Scientist: How does the starting nanobody sit on its target, a PH domain-containing protein?

Target: MLREKELNIKPRIYKVEYILNVDGLVDEREIYFEAESNSEAIHKWVRYFHLDPYVSFVCCTEVPIQWN

Starting binder: EVQLVESGGGLVQPGRSLTLSCAASGFTVSTSTIGWYRQAPGKQRELVAAISGSIILYADSVKGRFTISRDNAKNSIYLQMNSLRPEDTALYYCAKQEDSDSIIIAEPYFEYWGQGTQVTVSS

In silico complex, binder last:
Amino acid sequence: MLREKELNIKPRIYKVEYILNVDGLVDEREIYFEAESNSEAIHKWVRYFHLDPYVSFVCCTEVPIQWN
Amino acid sequence: EVQLVESGGGLVQPGRSLTLSCAASGFTVSTSTIGWYRQAPGKQRELVAAISGSIILYADSVKGRFTISRDNAKNSIYLQMNSLRPEDTALYYCAKQEDSDSIIIAEPYFEYWGQGTQVTVSS
Repeated sequence: MLREKELNIKPRIYKVEYILNVDGLVDEREIYFEAESNSEAIHKWVRYFHLDPYVSFVCCTEVPIQWN
Repeated sequence: EVQLVESGGGLVQPGRSLTLSCAASGFTVSTSTIGWYRQAPGKQRELVAAISGSIILYADSVKGRFTISRDNAKNSIYLQMNSLRPEDTALYYCAKQEDSDSIIIAEPYFEYWGQGTQVTVSS
């Protein structure tokens, strides 16, 4: 894997927001992924949660980062 | 043995500043994903800021007011909190994720937690 810092390539971070609903108890959750697109980030989220019947996707947005 | 020890909390007036410290042992902060979380009474614990390698991100509620930083020589992480508001009142935790090949930042992935340091912002 090429190191992004050595190549001066800024990584991109996406926030996926989702809901966990168990017996009417609604919990708002979020995960941040390194990804090259919304589609990649959503795919990563699906791989972690698609078999969980209590979890519902809400949205996916790219978030600003500081990169050193 | 992985340990995280927070310090620097206290009671301050609105508009003032505090610096929180997180002293780490048993792992190297420069190659780790470390976050500051906070939990106010009656609320879910929430991410405040995270640092992972060269990447820094902040919760929307603290952007422009809080700064996370790392001191590799002291193996420590800091949270500079400026323009403090009553809604910043919370128990602040420093936490470390298990090492991973890619960046994923979510509360369940943080395996090691400090005991927390209390920040109270009140008149």

Colleague: All structures and outcomes here are computed, not measured. Numbering is sequential along each chain, without an antibody scheme. In CDR3, binder I103 and I105 form backbone hydrogen bonds with target strand residues E34 and Y32, while binder I104 and Y109 reach the target's helical Y48. In CDR2, binder S54 and I56 pair with the backbone of the target's tail at N68 and Q66.

Scientist: Should the I56T variant bind worse than the start?

Colleague: No, it is predicted to bind about the same. Threonine keeps the backbone bond to target Q66 and trades packing against it for a hydrogen bond, apparently an even exchange. The start remains the working design.

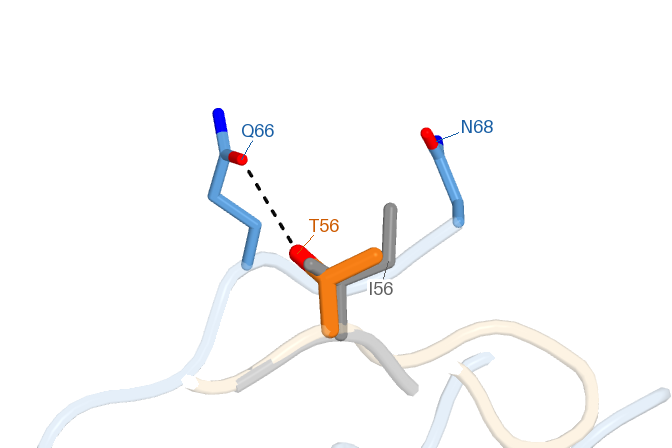
I56T near target Q66 and N68, with the old side chain gray, the new one orange and target residues blue. Only one of the repeated predictions is pictured each time, with dashes for its possible hydrogen bonds; the description keeps to bonds found in a majority of the models.

Scientist: Characterise the outcome of I104W, I105M and Y109W together.

Colleague: Greatly impaired predicted binding. The original CDR3 side chains rest against target I31, Y32, F33 and Y48, whereas the variant has no reliable placement. The tryptophans may be too bulky, but no replacement is isolated.

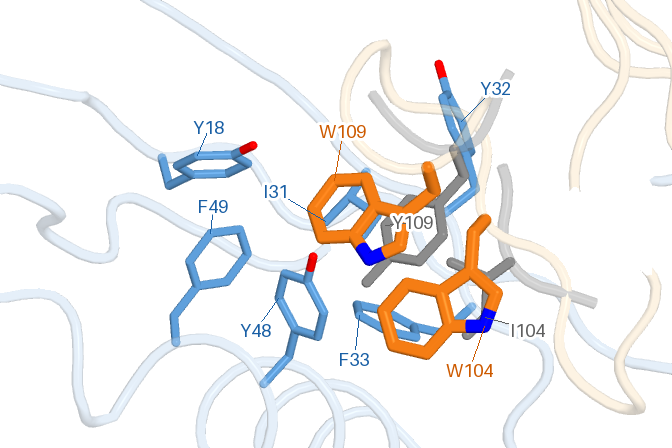
I104W and Y109W near target I31, Y32, F33 and Y48.

Scientist: With S102E, would binding suffer?

Colleague: No, predicted binding improves. Serine makes no lasting contact from this CDR3 position, while the longer, negatively charged glutamate forms a salt bridge with K44 on the target helix. That probably explains the gain, and S102E enters the working design.

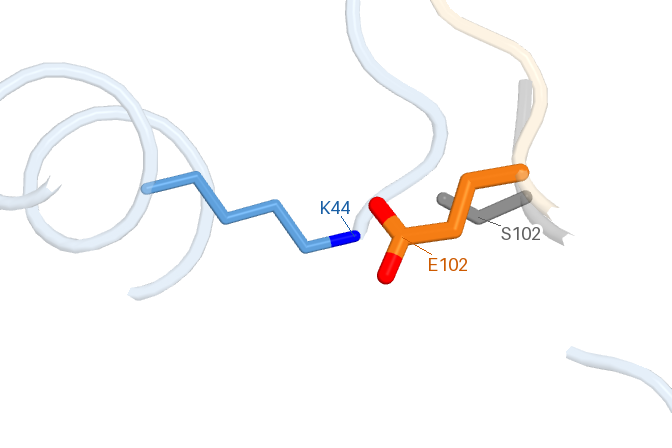
S102E near target K44.

Scientist: Is S54V an improvement?

Colleague: No, a predicted regression. Valine keeps the backbone bond to target N68 but packs against target K5 and W67 instead of N68. A small polar side chain may suit this CDR2 position better.

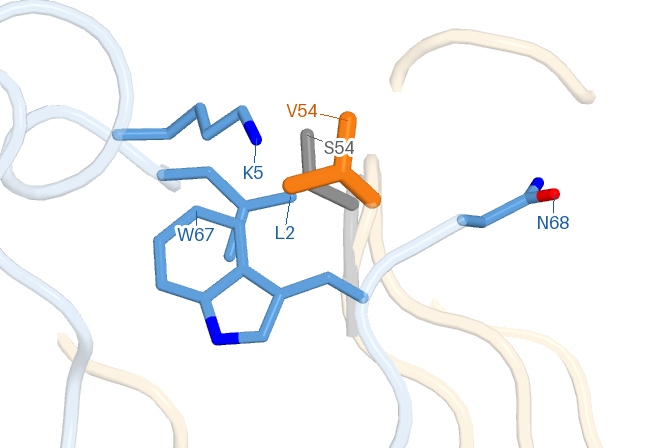
S54V near target K5, W67 and N68.

Scientist: Explain what S54K with I104P does.

Colleague: It sharply impairs predicted binding. The original residues touch target N68, F33 and Y48, but the variant cannot be placed confidently. Proline could distort the paired CDR3 backbone, though lysine may also contribute.

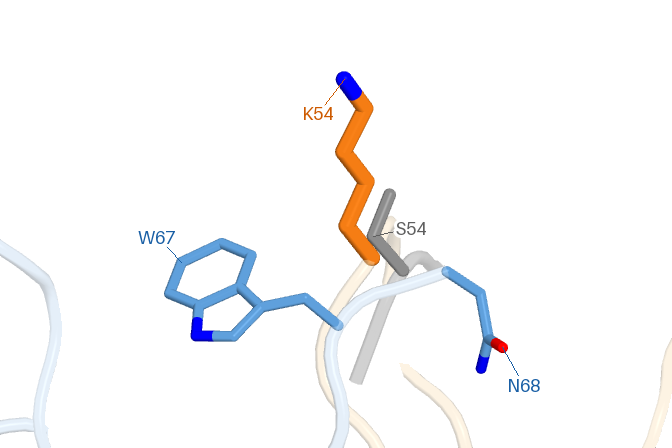
S54K near target W67 and N68.

Scientist: Should I55G, I103G and I104V together bind worse than the working design?

Colleague: Yes, far worse in the prediction, with no dependable pose. The glycines remove side chains that cover target P11, I65, I13 and E34, and may loosen both loops. Valine's own effect cannot be separated.

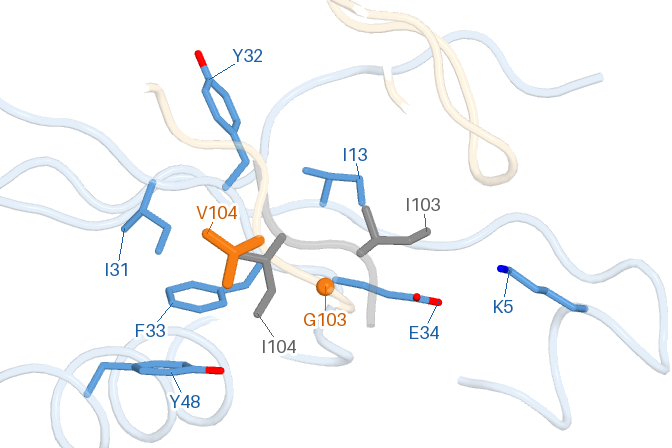
I103G and I104V laid onto the earlier design's pose, near target I13, F33, E34 and Y48.

Scientist: How would you characterise I104V with Y109F?

Colleague: Improved predicted binding, so both are carried forward. Binder position 104 keeps target F33 and shifts from Y48 to I31. Binder Y109 only grazes target Y48 in the working design, whereas phenylalanine settles against both I31 and Y48. Trimming a methyl and a hydroxyl may let the pair fit this hydrophobic patch more closely.

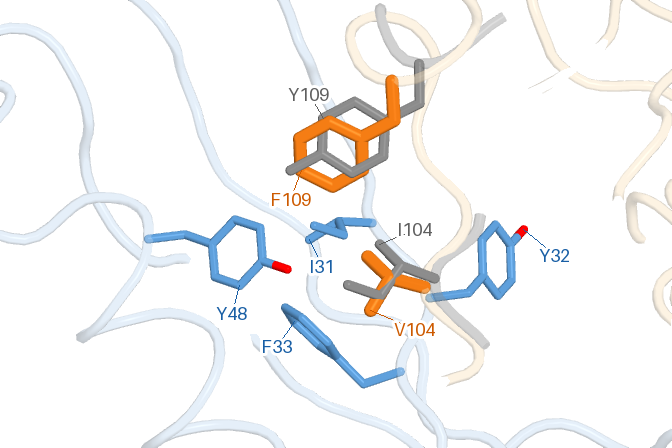
I104V and Y109F near target I31, F33 and Y48.

Scientist: Would binding suffer with I105F, F109L and E111D?

Colleague: Yes, it is expected to suffer greatly. Binder F105 retains the contacts with target Y32, but leucine at 109 loses target I31 and only brushes Y48. Binder I103 also loses its backbone bond to target E34, suggesting disturbed strand pairing. Neither acid at binder 111 makes steady contact.

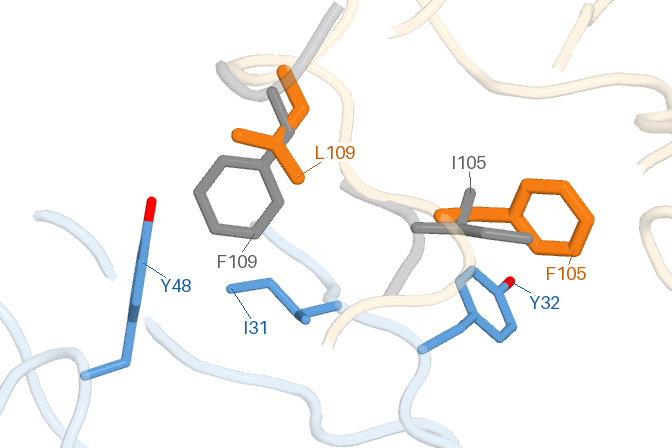
I105F and F109L near target I31, Y32 and Y48.

Scientist: Does S54G with I105F represent an improvement?

Colleague: No, a large predicted regression. Glycine keeps only the backbone pairing with target N68, losing serine's packing and side-chain hydrogen bond. Binder F105 still holds target Y32, but binder I103 again separates from target E34. Either loop could be responsible.

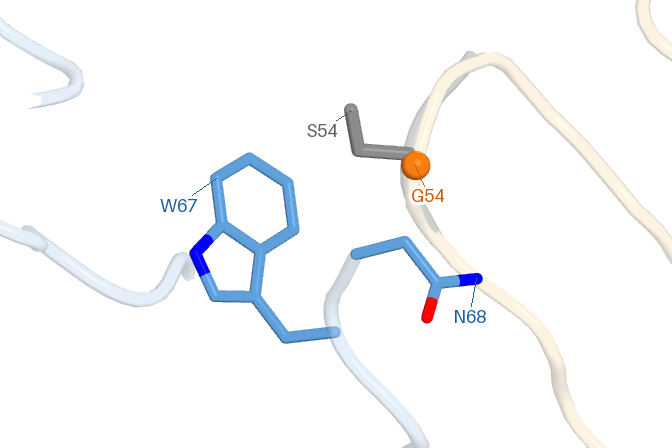
S54G near target W67 and N68.

Scientist: What does F109E do?

Colleague: It severely impairs predicted binding and leaves no trustworthy pose. The ring lying against target I31 and Y48 becomes a charged carboxylate, which is probably costly to bury on that hydrophobic surface.

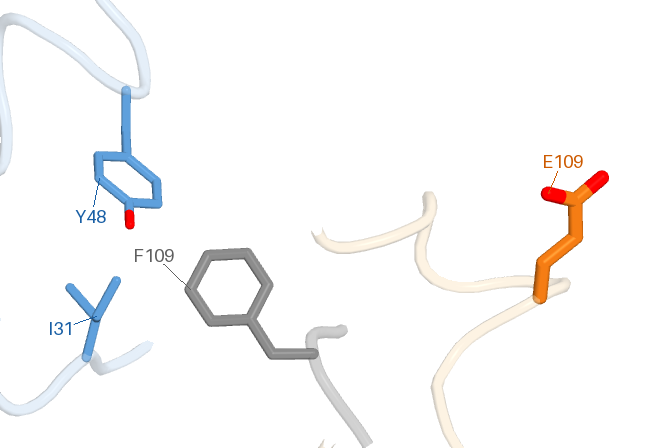
F109E laid onto the earlier design's pose, near target I31 and Y48.

Scientist: Should D101I with I105L bind worse?

Colleague: Yes, it is predicted to bind far worse, and its placement is uncertain. Binder D101 has no stable target contact but might shape CDR3. Binder I105 pairs with target Y32, where its beta-branched side chain may favor a strand more than leucine does.

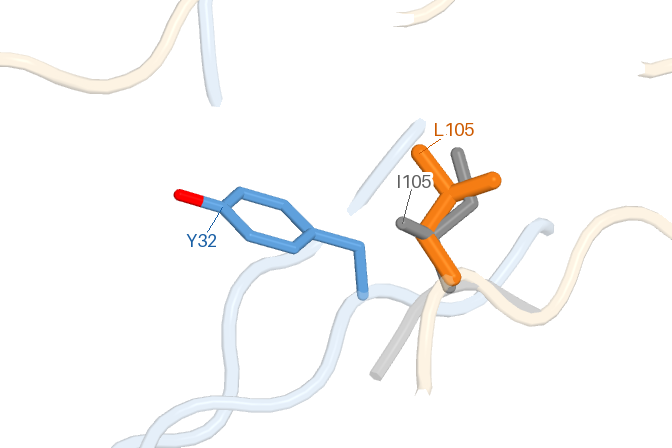
I105L near target Y32.

Scientist: Characterise E102S, I105F and A106G together.

Colleague: Strongly impaired binding, as modelled. Binder E102 only skims target K44 in the working design, and serine loses even that. Glycine loosens the contact with target I31, which binder V104 also leaves, while binder F105 stays on target Y32. These losses may add up, but do not single out a cause.

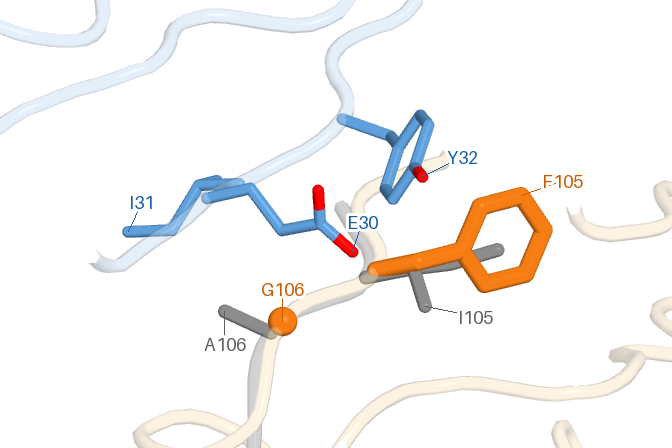
I105F and A106G near target E30, I31 and Y32.

Scientist: Would binding suffer with I56M and E102F?

Colleague: Yes, predicted binding suffers badly. Methionine preserves the contacts with target Q66, phenylalanine leans on target K44, and binder Q44 loses a hydrogen bond to target E28. The contacts hardly explain so large a drop, though removing the negative charge near the lysine may matter.

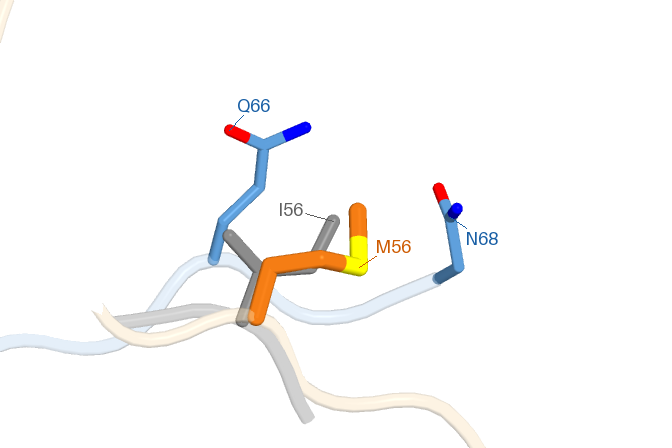
I56M near target Q66 and N68.

Scientist: Are I56N, L57F and A106G together an improvement?

Colleague: Yes, a predicted improvement, and all three join the working design. Asparagine keeps the backbone bond to target Q66 and adds a hydrogen bond to target N68. The larger phenylalanine spans target Y32 and I13, where leucine reaches only Y32. Glycine weakens packing against target I31, so the CDR2 changes plausibly supply the gain, although none is isolated.

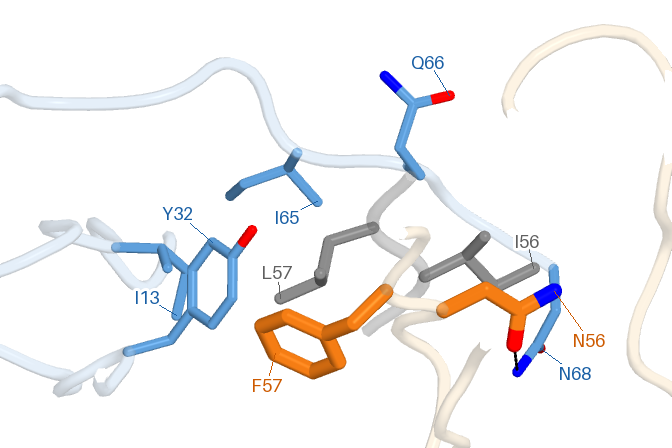
I56N and L57F near target I13, Y32, Q66 and N68.

Scientist: Explain the effect of I55A with I105V.

Colleague: It impairs predicted binding. Alanine still touches target W67 but no longer reaches I65, while valine retains both pairing and packing with target Y32. Shortening these side chains probably buries less hydrophobic surface.

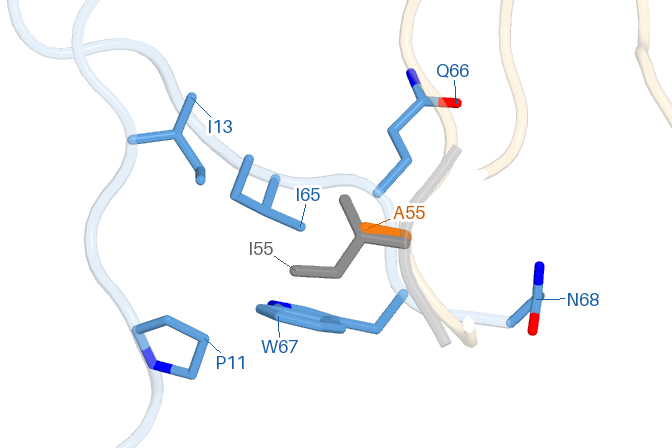
I55A near target P11, I13, I65 and W67.

Scientist: Should F57L, I105F and F109L together bind worse than the working design?

Colleague: Yes, far worse by prediction. Leucine at 57 gives up target I13, and leucine at 109 leaves target I31 and scarcely meets Y48. Binder F105 keeps target Y32, but framework D60 loses its salt bridge with target K15. Reduced packing in both loops may contribute.

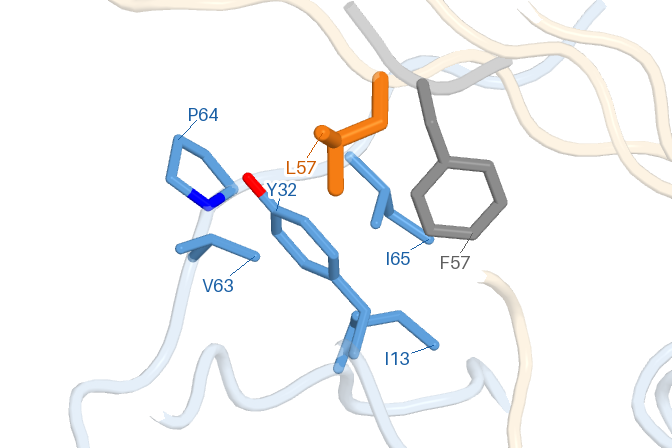
F57L near target I13, Y32 and I65.

Scientist: Which design ranks highest overall?

Colleague: The one carrying I56N, L57F, S102E, I104V, A106G and Y109F. It is predicted to bind far better than the start, with a confidently modelled interface.

Final binder: EVQLVESGGGLVQPGRSLTLSCAASGFTVSTSTIGWYRQAPGKQRELVAAISGSINFYADSVKGRFTISRDNAKNSIYLQMNSLRPEDTALYYCAKQEDSDEIVIGEPFFEYWGQGTQVTVSS

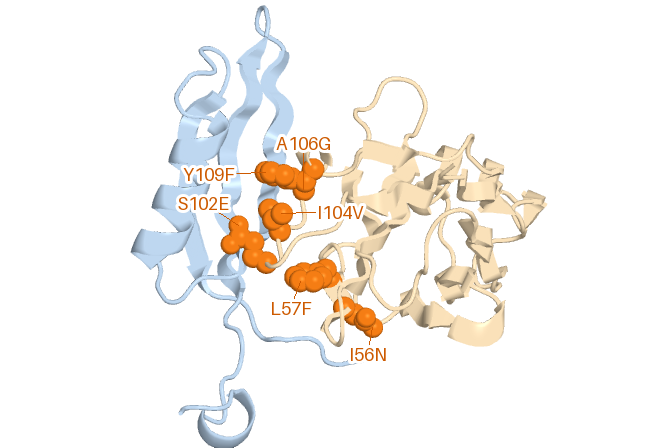
The final complex, with the target pale blue, the binder pale orange and side chains that differ from the start as orange spheres.

Scientist: What does this target want from a binder?

Colleague: The predictions favor a CDR3 whose I103 and I105 pair with the target strand at E34 and Y32. Around that, they favor compact, hydrophobic V104 against target F33, aromatic F109 against target I31 and Y48, and acidic E102 beside target K44.

In CDR2, they favor small polar S54 and hydrogen-bonding N56 along target Q66 and N68, hydrophobic I55 against target I65 and W67, and aromatic F57 across target I13 and Y32. Framework Q44, L47 and D60 add contacts with target R29, Y32 and K15, respectively.

The clearest things to avoid in the binder are glutamate at 109 and valine at 54. Every variant replacing I105 also ranks lower, as do those with tryptophan or proline at 104, leucine at 109 or a shortened side chain at 55, but those warnings come from combined replacements and are less certain.